Designing a minibinder against a MarR family transcriptional regulator

A tryptophan, the only one in the target's sequence, stands out in a mostly helical site on this MarR family transcriptional regulator. Around it lie nonpolar patches, charged side chains and loops with accessible backbone. Every structure and outcome here is a computed prediction, and none has been tested by experiment.

Target sequence: MSATTPETPTKLQLMELLAAIGTAQWRDFAAAAAHHGLTSTQAKVLAQLNSPLPMRALATLLVCDASNVTGIIDRLEARSLVRREPDPADRRVKNVVATDEGRDVIRRVREEMQATSGALDTLDAEESATLHTLLARLRPGMEKNA

Starting binder, 63 residues: MDKKLKKFLDYLESLYVENGGKISEKTFEDFFIGFFNFHSFDEDFLPAFYKDFRKFLDDLFSR

Folding the sequences together gives this model.
């Protein structure tokens, strides 16, 4: 056997797979959001609002410019999915708060995404645990707790 | 062109050269989606960003 094929995937091959999986996952999320009349970015903002957050915190969490966040929030507010409230500790700060309807919509988007995500069902329990461990190692900000 | 997009395209070009041109357009499309989603750009901007990205791909892969 003189021909050698790589038995270990290259970094580029892993990057290509991660990107392709990310695209597929984004497509599923965008489709679920669209069924509820949301762009994927609007749904992404709602998903961050488990508790009230100032606009600057949202911009940081979403890795985007504050002006982009303002536009997204304006559209969500027009649909009564969020509201703006003054921060009790500093009235100059406006917090963004999901309304009950906003919380319900993002919950349904998540439920629909889970119901249609069949690729993860191809993994048995051992494979799922291994994948979770590997993905957790790749997520640098969360691994600092050790 | 958007400043973040320009930096991203410069990175893709360097990656293309580093790998001897052996990265597919499909992979770069997937990287573009990751870039767009990572920065949480409003989807209303996607057609304009994609137009610039498409021109970059056409230029790069015609060489």
């Amino acid at each position: 056997m003189s021909a050698t094929t790589p038995e270990t995937p290259t970094k580029l091959q892993l990057m290509e797979l991660l990107a392709a999986i990310g695209t597929a996952q984004w497509r599923d999320f965008a489709a679920a959001a669209a069924h509820h009349g949301l762009t994927s970015t609007q749904a992404k903002v709602l998903a961050q609002l488990n508790s009230p957050l100032p606009m600057r915190a949202l911009a940081t969490l979403l890795v985007c410019d504050a002006s982009n966040v303002t536009g997204i929030i304006d559209r969500l507010e027009a649909r009564s999915l969020v509201r703006r409230e003054p921060d009790p500790a500093d009235r100059r700060v406006k917090n963004v708060v999901a309304t009950d309807e906003g919380r319900d919509v993002i919950r349904r988007v998540r439920e629909e995404m889970q119901a249609t995500s069949g690729a993860l069902d191809t993994l048995d329990a051992e494979e799922s645990a291994t994948l979770h461990t590997l993905l957790a190692r790749l997520r640098p900000g969360m691994e600092k707790n050790a | 062109m958007d400043k973040k997009l320009k930096k991203f395209l410069d990175y893709l070009e360097s990656l293309y050269v580093e790998n001897g041109g052996k990265i597919s357009e499909k992979t770069f499309e997937d990287f573009f989606i990751g870039f767009f989603n990572f920065h949480s750009f409003d989807e209303d901007f996607l057609p304009a960003f994609y137009k610039d990205f498409r021109k970059f791909l056409d230029d790069l892969f015609s060489r």

At the start, the binder's second helix lies along the target from M15 to W26, and the loop after it meets target T41, K44, L62 and R75. Each design is made from, and compared with, the best one so far, called the parent. All swaps are in the binder.

Problem: What does F31->M/I33->Q do in the second helix?

Solution: Predicted affinity falls. In the parent, F31 rests against target M15 and A19, and I33 against target T23 and W26. The variant cannot be placed reliably. Losing an aromatic ring and making a nonpolar contact polar may both be costly, but their effects cannot be separated.

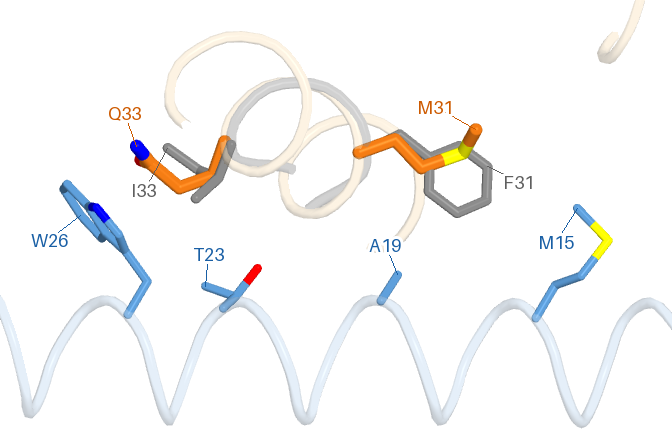
F31->M/I33->Q, with old side chains in gray, new ones in orange, and target M15, A19, T23 and W26 in blue. Each close-up shows one of several predicted models, with close polar atoms joined by dashes; only those that persist from model to model count as bonds in the text.

Problem: How does S40->T fare in the loop after that helix?

Solution: It is predicted to weaken binding. Binder S40 hydrogen bonds to target K44 and the backbone of L62, and nestles against L62 and C64. No dependable pose emerges with threonine, whose extra methyl group may be awkward in this loop.

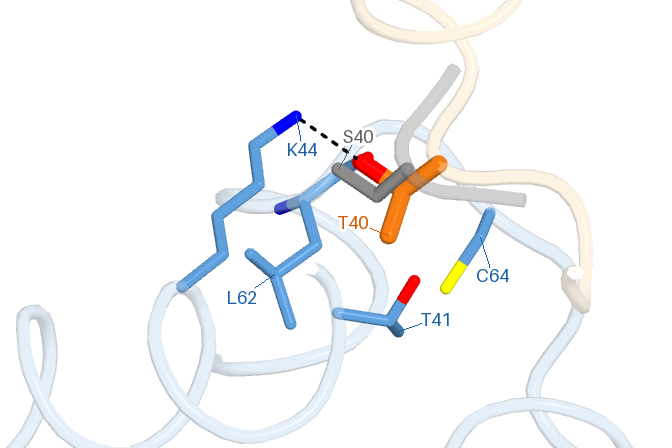
S40->T beside target T41, K44, L62 and C64.

Problem: What follows from F38->Y, late in the second helix?

Solution: Predicted affinity rises, and this design becomes the parent. Tyrosine keeps the ring's contact with target V63 and also reaches A146, the target's last residue. The length added by its hydroxyl may explain the gain.

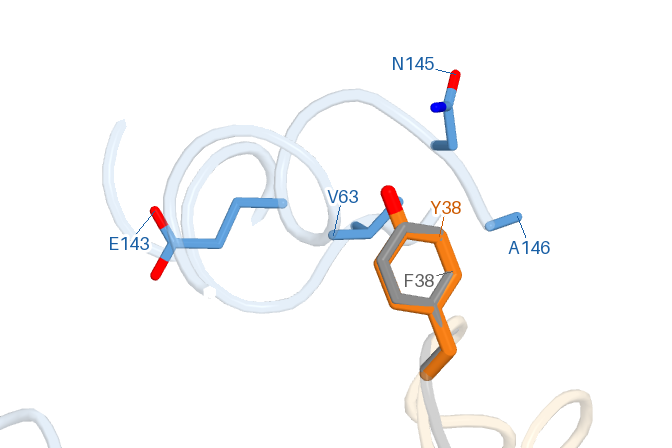
F38->Y with target V63, E143, N145 and A146.

Problem: What is the effect of T27->S/S40->T?

Solution: Computed binding is about level, so the parent stays. In the second helix, S27 touches target E16 as threonine did and adds a hydrogen bond to it. Binder T40 keeps serine's contacts and also leans on target K44. The swaps could be neutral here or could offset each other.

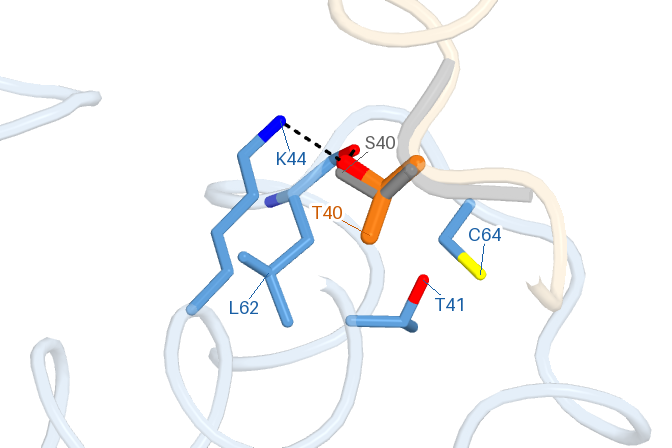
The S40->T swap of this pair, near target K44, L62 and C64.

Problem: What happens with I23->V/S40->T?

Solution: The modelled interaction gets weaker. Binder I23, in the loop before the second helix, sits against target L12, whereas the shorter valine only grazes L12 and E16. Binder T40 retains serine's contacts. Looser packing is a plausible cause, though either swap could contribute.

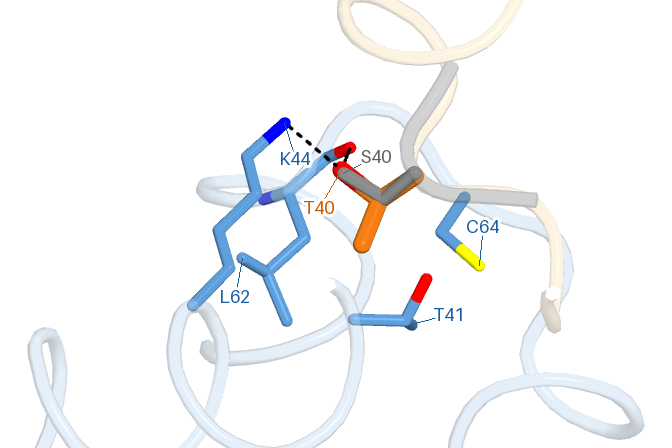
S40->T from this design, among target T41, K44, L62 and C64.

Problem: How does F31->R/I33->V compare with the parent?

Solution: Predicted affinity decreases sharply. The parent's contacts with target M15, A19, T23 and W26 give way to an uncertain placement. A charged arginine facing nonpolar M15 and A19 seems the harsher change, but this design alone cannot show that.

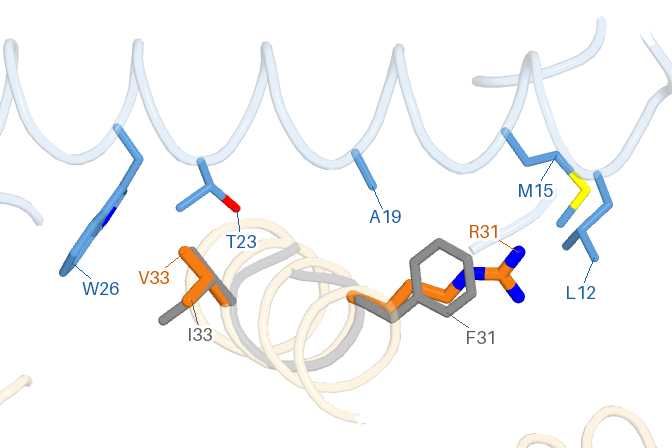
F31->R/I33->V laid onto the parent's pose, with target M15, A19, T23 and W26.

Problem: What does I33->V do alone?

Solution: Predicted affinity is essentially unchanged, and the parent is kept. Valine covers target T23 and W26 as isoleucine does, so a smaller branched nonpolar side chain appears sufficient. This points to R31 as the main trouble in the previous design.

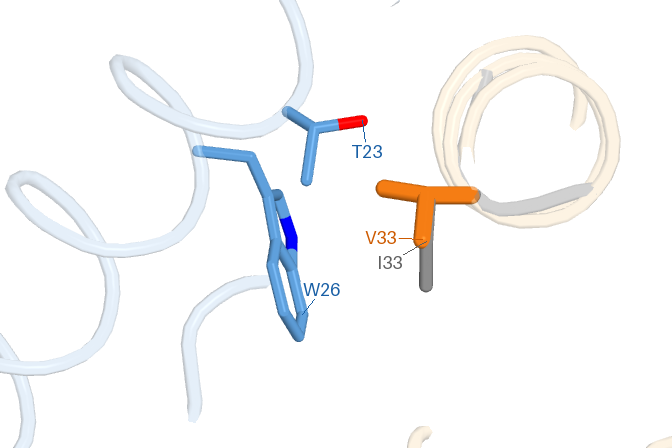
I33->V against target T23 and W26.

Problem: What comes of the loop swap I23->R?

Solution: Computed binding goes down steeply. Isoleucine gives target L12 a nonpolar partner, while the arginine variant has no trustworthy pose. A long, charged side chain probably suits that leucine poorly.

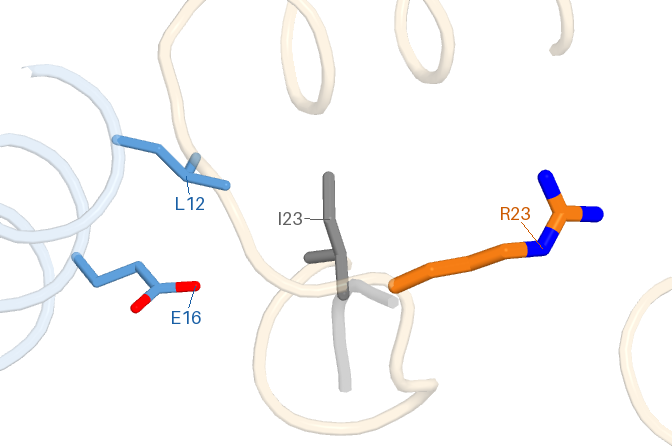
I23->R overlaid on the parent's pose, near target L12 and E16.

Problem: How does the binder respond to K4->F/F41->R?

Solution: The modelled interaction gets much weaker. In the parent, K4 in the first helix forms a salt bridge with target D65, and the loop backbone at F41 hydrogen bonds to target T41. Phenylalanine cannot form that bridge, and arginine may disturb the loop. With no reliable structure for the pair, the cause stays open.

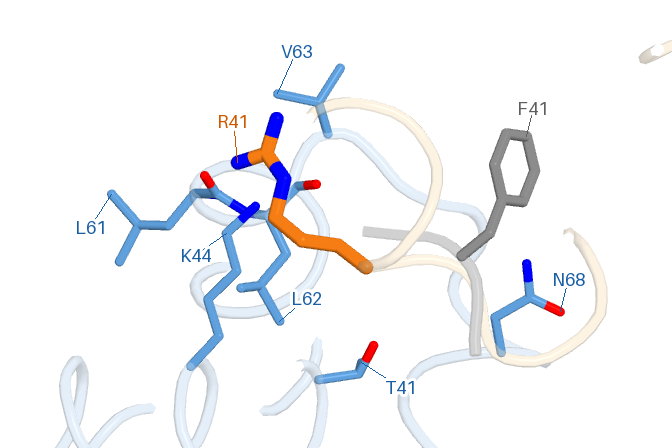
F41->R laid onto the parent's pose, near target T41, K44, L62 and V63.

Problem: What does E43->S do in the third helix?

Solution: Predicted affinity falls a long way. Glutamate lies against target T39 and S40 and hydrogen bonds to both the side chain and backbone of the latter. The variant's placement is uncertain, and serine is probably too short to make those bonds.

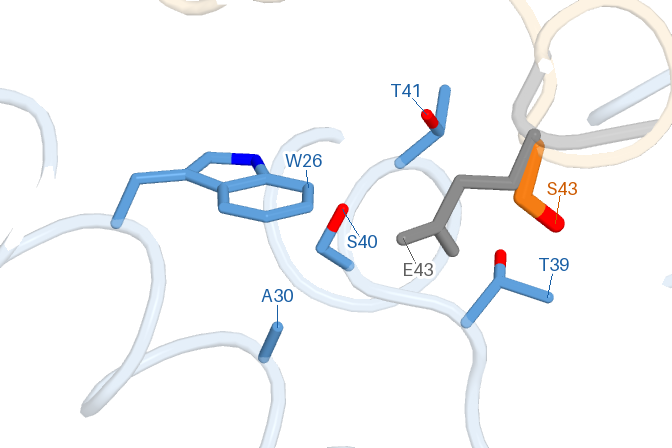
E43->S overlaid on the parent's pose, with target W26, T39, S40 and T41.

Problem: What is the result of F28->L/Y50->K?

Solution: Predicted affinity increases, and both swaps are carried forward. These positions, in the second and third helices, make no lasting target contact before or after. Elsewhere, binder S40 stops touching target C64, and binder E43 loses its packing against target S40. The contacts do not explain the gain.

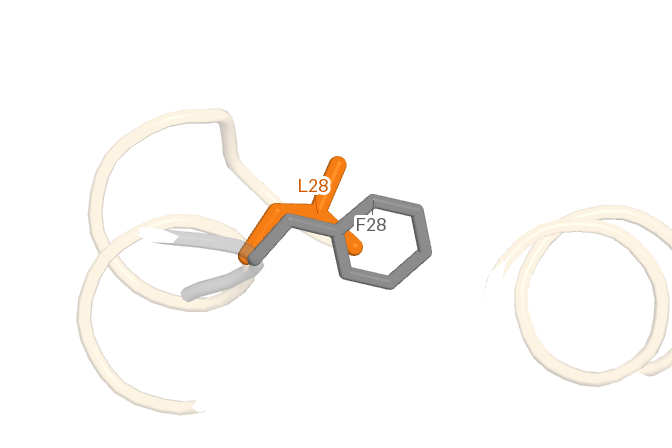
F28->L, with no target residue near enough to draw.

Problem: How does I33->V/S40->T fare on this parent?

Solution: The pair is predicted to weaken binding. V33 still meets target T23 and W26. Binder T40 keeps serine's bonds, touches target C64 and adds backbone hydrogen bonds with L62 and V63, while binder H39 gains contacts with target K44 and V63. However, binder E43 loses its bond to the backbone of target S40, so the loop may gain contacts at its neighbor's expense.

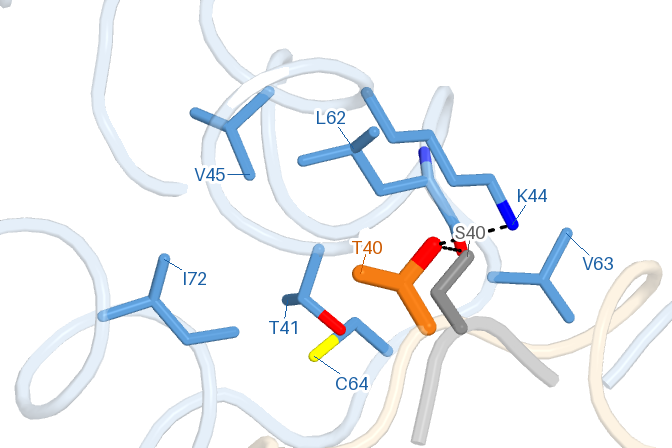
S40->T from this pair, with target K44, L62, V63 and C64.

Problem: What happens with F41->S?

Solution: Computed binding goes far down, and no reliable pose is found. F41 bonds to target T41 through its backbone, which serine could also do, so that contact does not explain the loss. The ring may help hold the loop in shape.

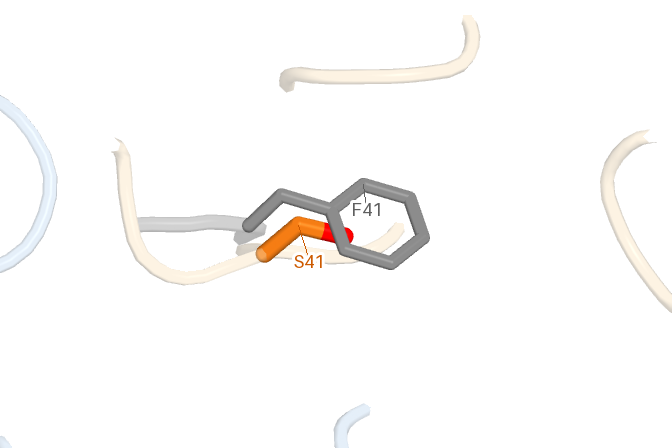
F41->S, with no target residue within drawing range.

Problem: What does S40->T do alone on the current parent?

Solution: Predicted affinity decreases. Threonine preserves the hydrogen bonds to target K44 and L62 and adds packing against K44 and C64. These contacts offer no reason for the decline, though a branched side chain might strain the loop.

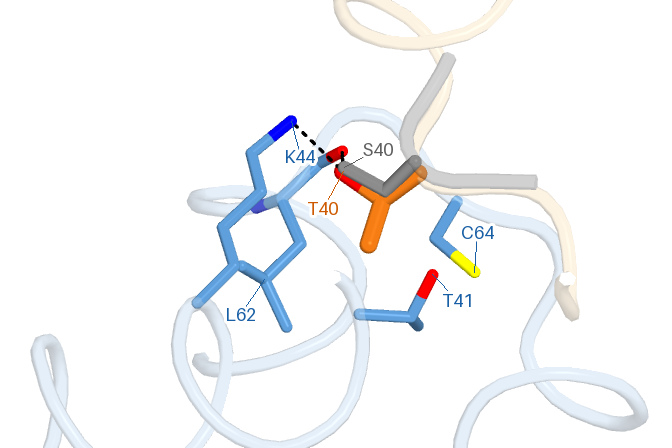
S40->T next to target T41, K44, L62 and C64.

Problem: What is the effect of S40->G?

Solution: The modelled interaction gets far weaker, and the binder cannot be placed with confidence. Glycine lacks the hydroxyl that serine offers to target K44 and the L62 backbone, and it probably loosens the loop too.

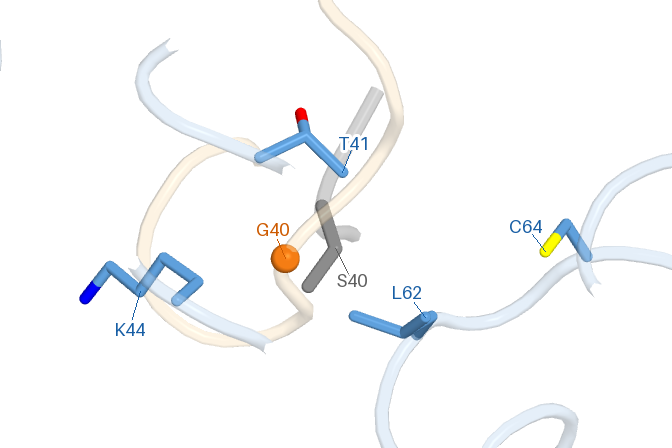
S40->G with target T41, K44, L62 and C64.

Problem: What follows from T27->S/F41->Y?

Solution: Computed binding goes up, making this the parent. S27 adds a hydrogen bond to target E16, and Y41 keeps both an aromatic ring and the backbone bond to target T41. Binder F31 now also touches target E16, and binder D42 touches target T39. The new hydrogen bond may help, but neither swap is tested alone.

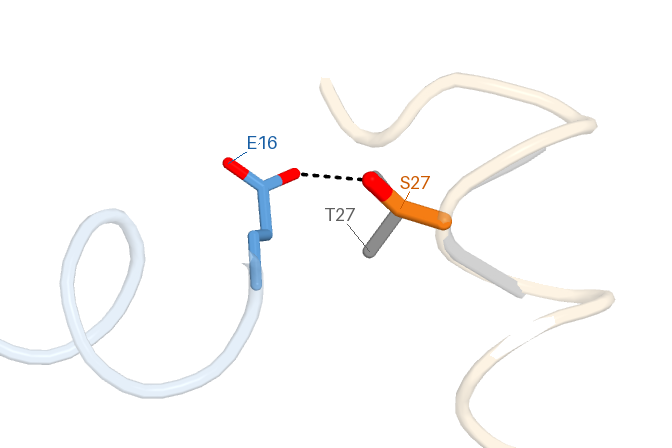
T27->S beside target E16.

Problem: How does S40->T behave with S27 and Y41 in place?

Solution: Predicted affinity falls. Threonine keeps serine's bonds and adds contact with target K44 and C64, and binder N37 gains a hydrogen bond to target W26. But binder H39 loses its bond to the target's V63 backbone, while D42 and E43 part from target T39 and W26 respectively. The methyl group may be shifting nearby residues.

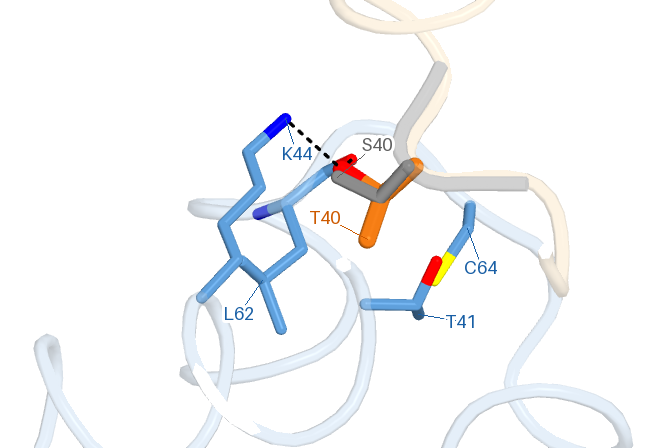
S40->T amid target T41, K44, L62 and C64.

Problem: What does N19->Y/D30->G do?

Solution: It is predicted to weaken binding greatly. In the parent, N19 in the first helix touches target L12, while D30 in the second lies over target A19 and A20 and hydrogen bonds to T23. The variant has no dependable pose. Glycine gives up that side chain and may destabilize the helix, and tyrosine may crowd L12, so either could be responsible.

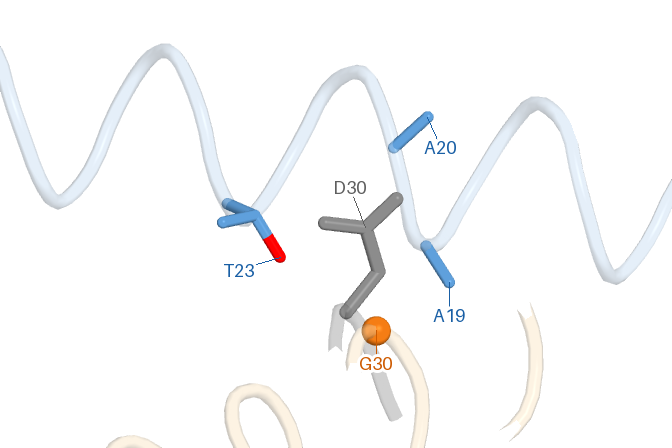
D30->G with target A19, A20 and T23.

The best design overall carries T27->S/F28->L/F38->Y/F41->Y/Y50->K. Its predicted binding is far stronger than the starting binder's, and its interface is modelled with confidence.

Final sequence: MDKKLKKFLDYLESLYVENGGKISEKSLEDFFIGFFNYHSYDEDFLPAFKKDFRKFLDDLFSR

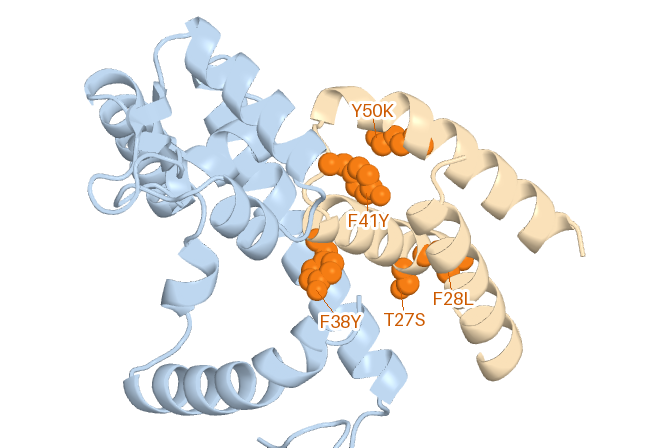
The final complex, with the target in pale blue, the binder in pale orange and side chains that differ from the start as orange spheres.

Along the target's L12 to W26 stretch, the predictions favor mostly nonpolar binder residues: isoleucine at 23 against L12, phenylalanine at 31 over M15 and A19, and isoleucine or valine at 33 against T23 and W26. Among these, binder S27 and D30 supply hydrogen bonds to target E16 and T23. Binder N37, E43 and L46 also surround the tryptophan, and tyrosine at 38 spans target V63 and A146.

Near the target's loops, the favored contacts are largely polar: serine at binder 40 for target K44 and L62, an aromatic residue at 41 with its backbone bonded to target T41, and glutamate at 43 for target S40. Binder D42 and D44, never varied, pair with target R75. Binder L28 and K50 are favored as a pair despite making no lasting contact. The predictions argue against arginine on the nonpolar patches, against shrinking binder 41 or 43 to serine, and against glycine or threonine at 40, even where threonine adds contacts.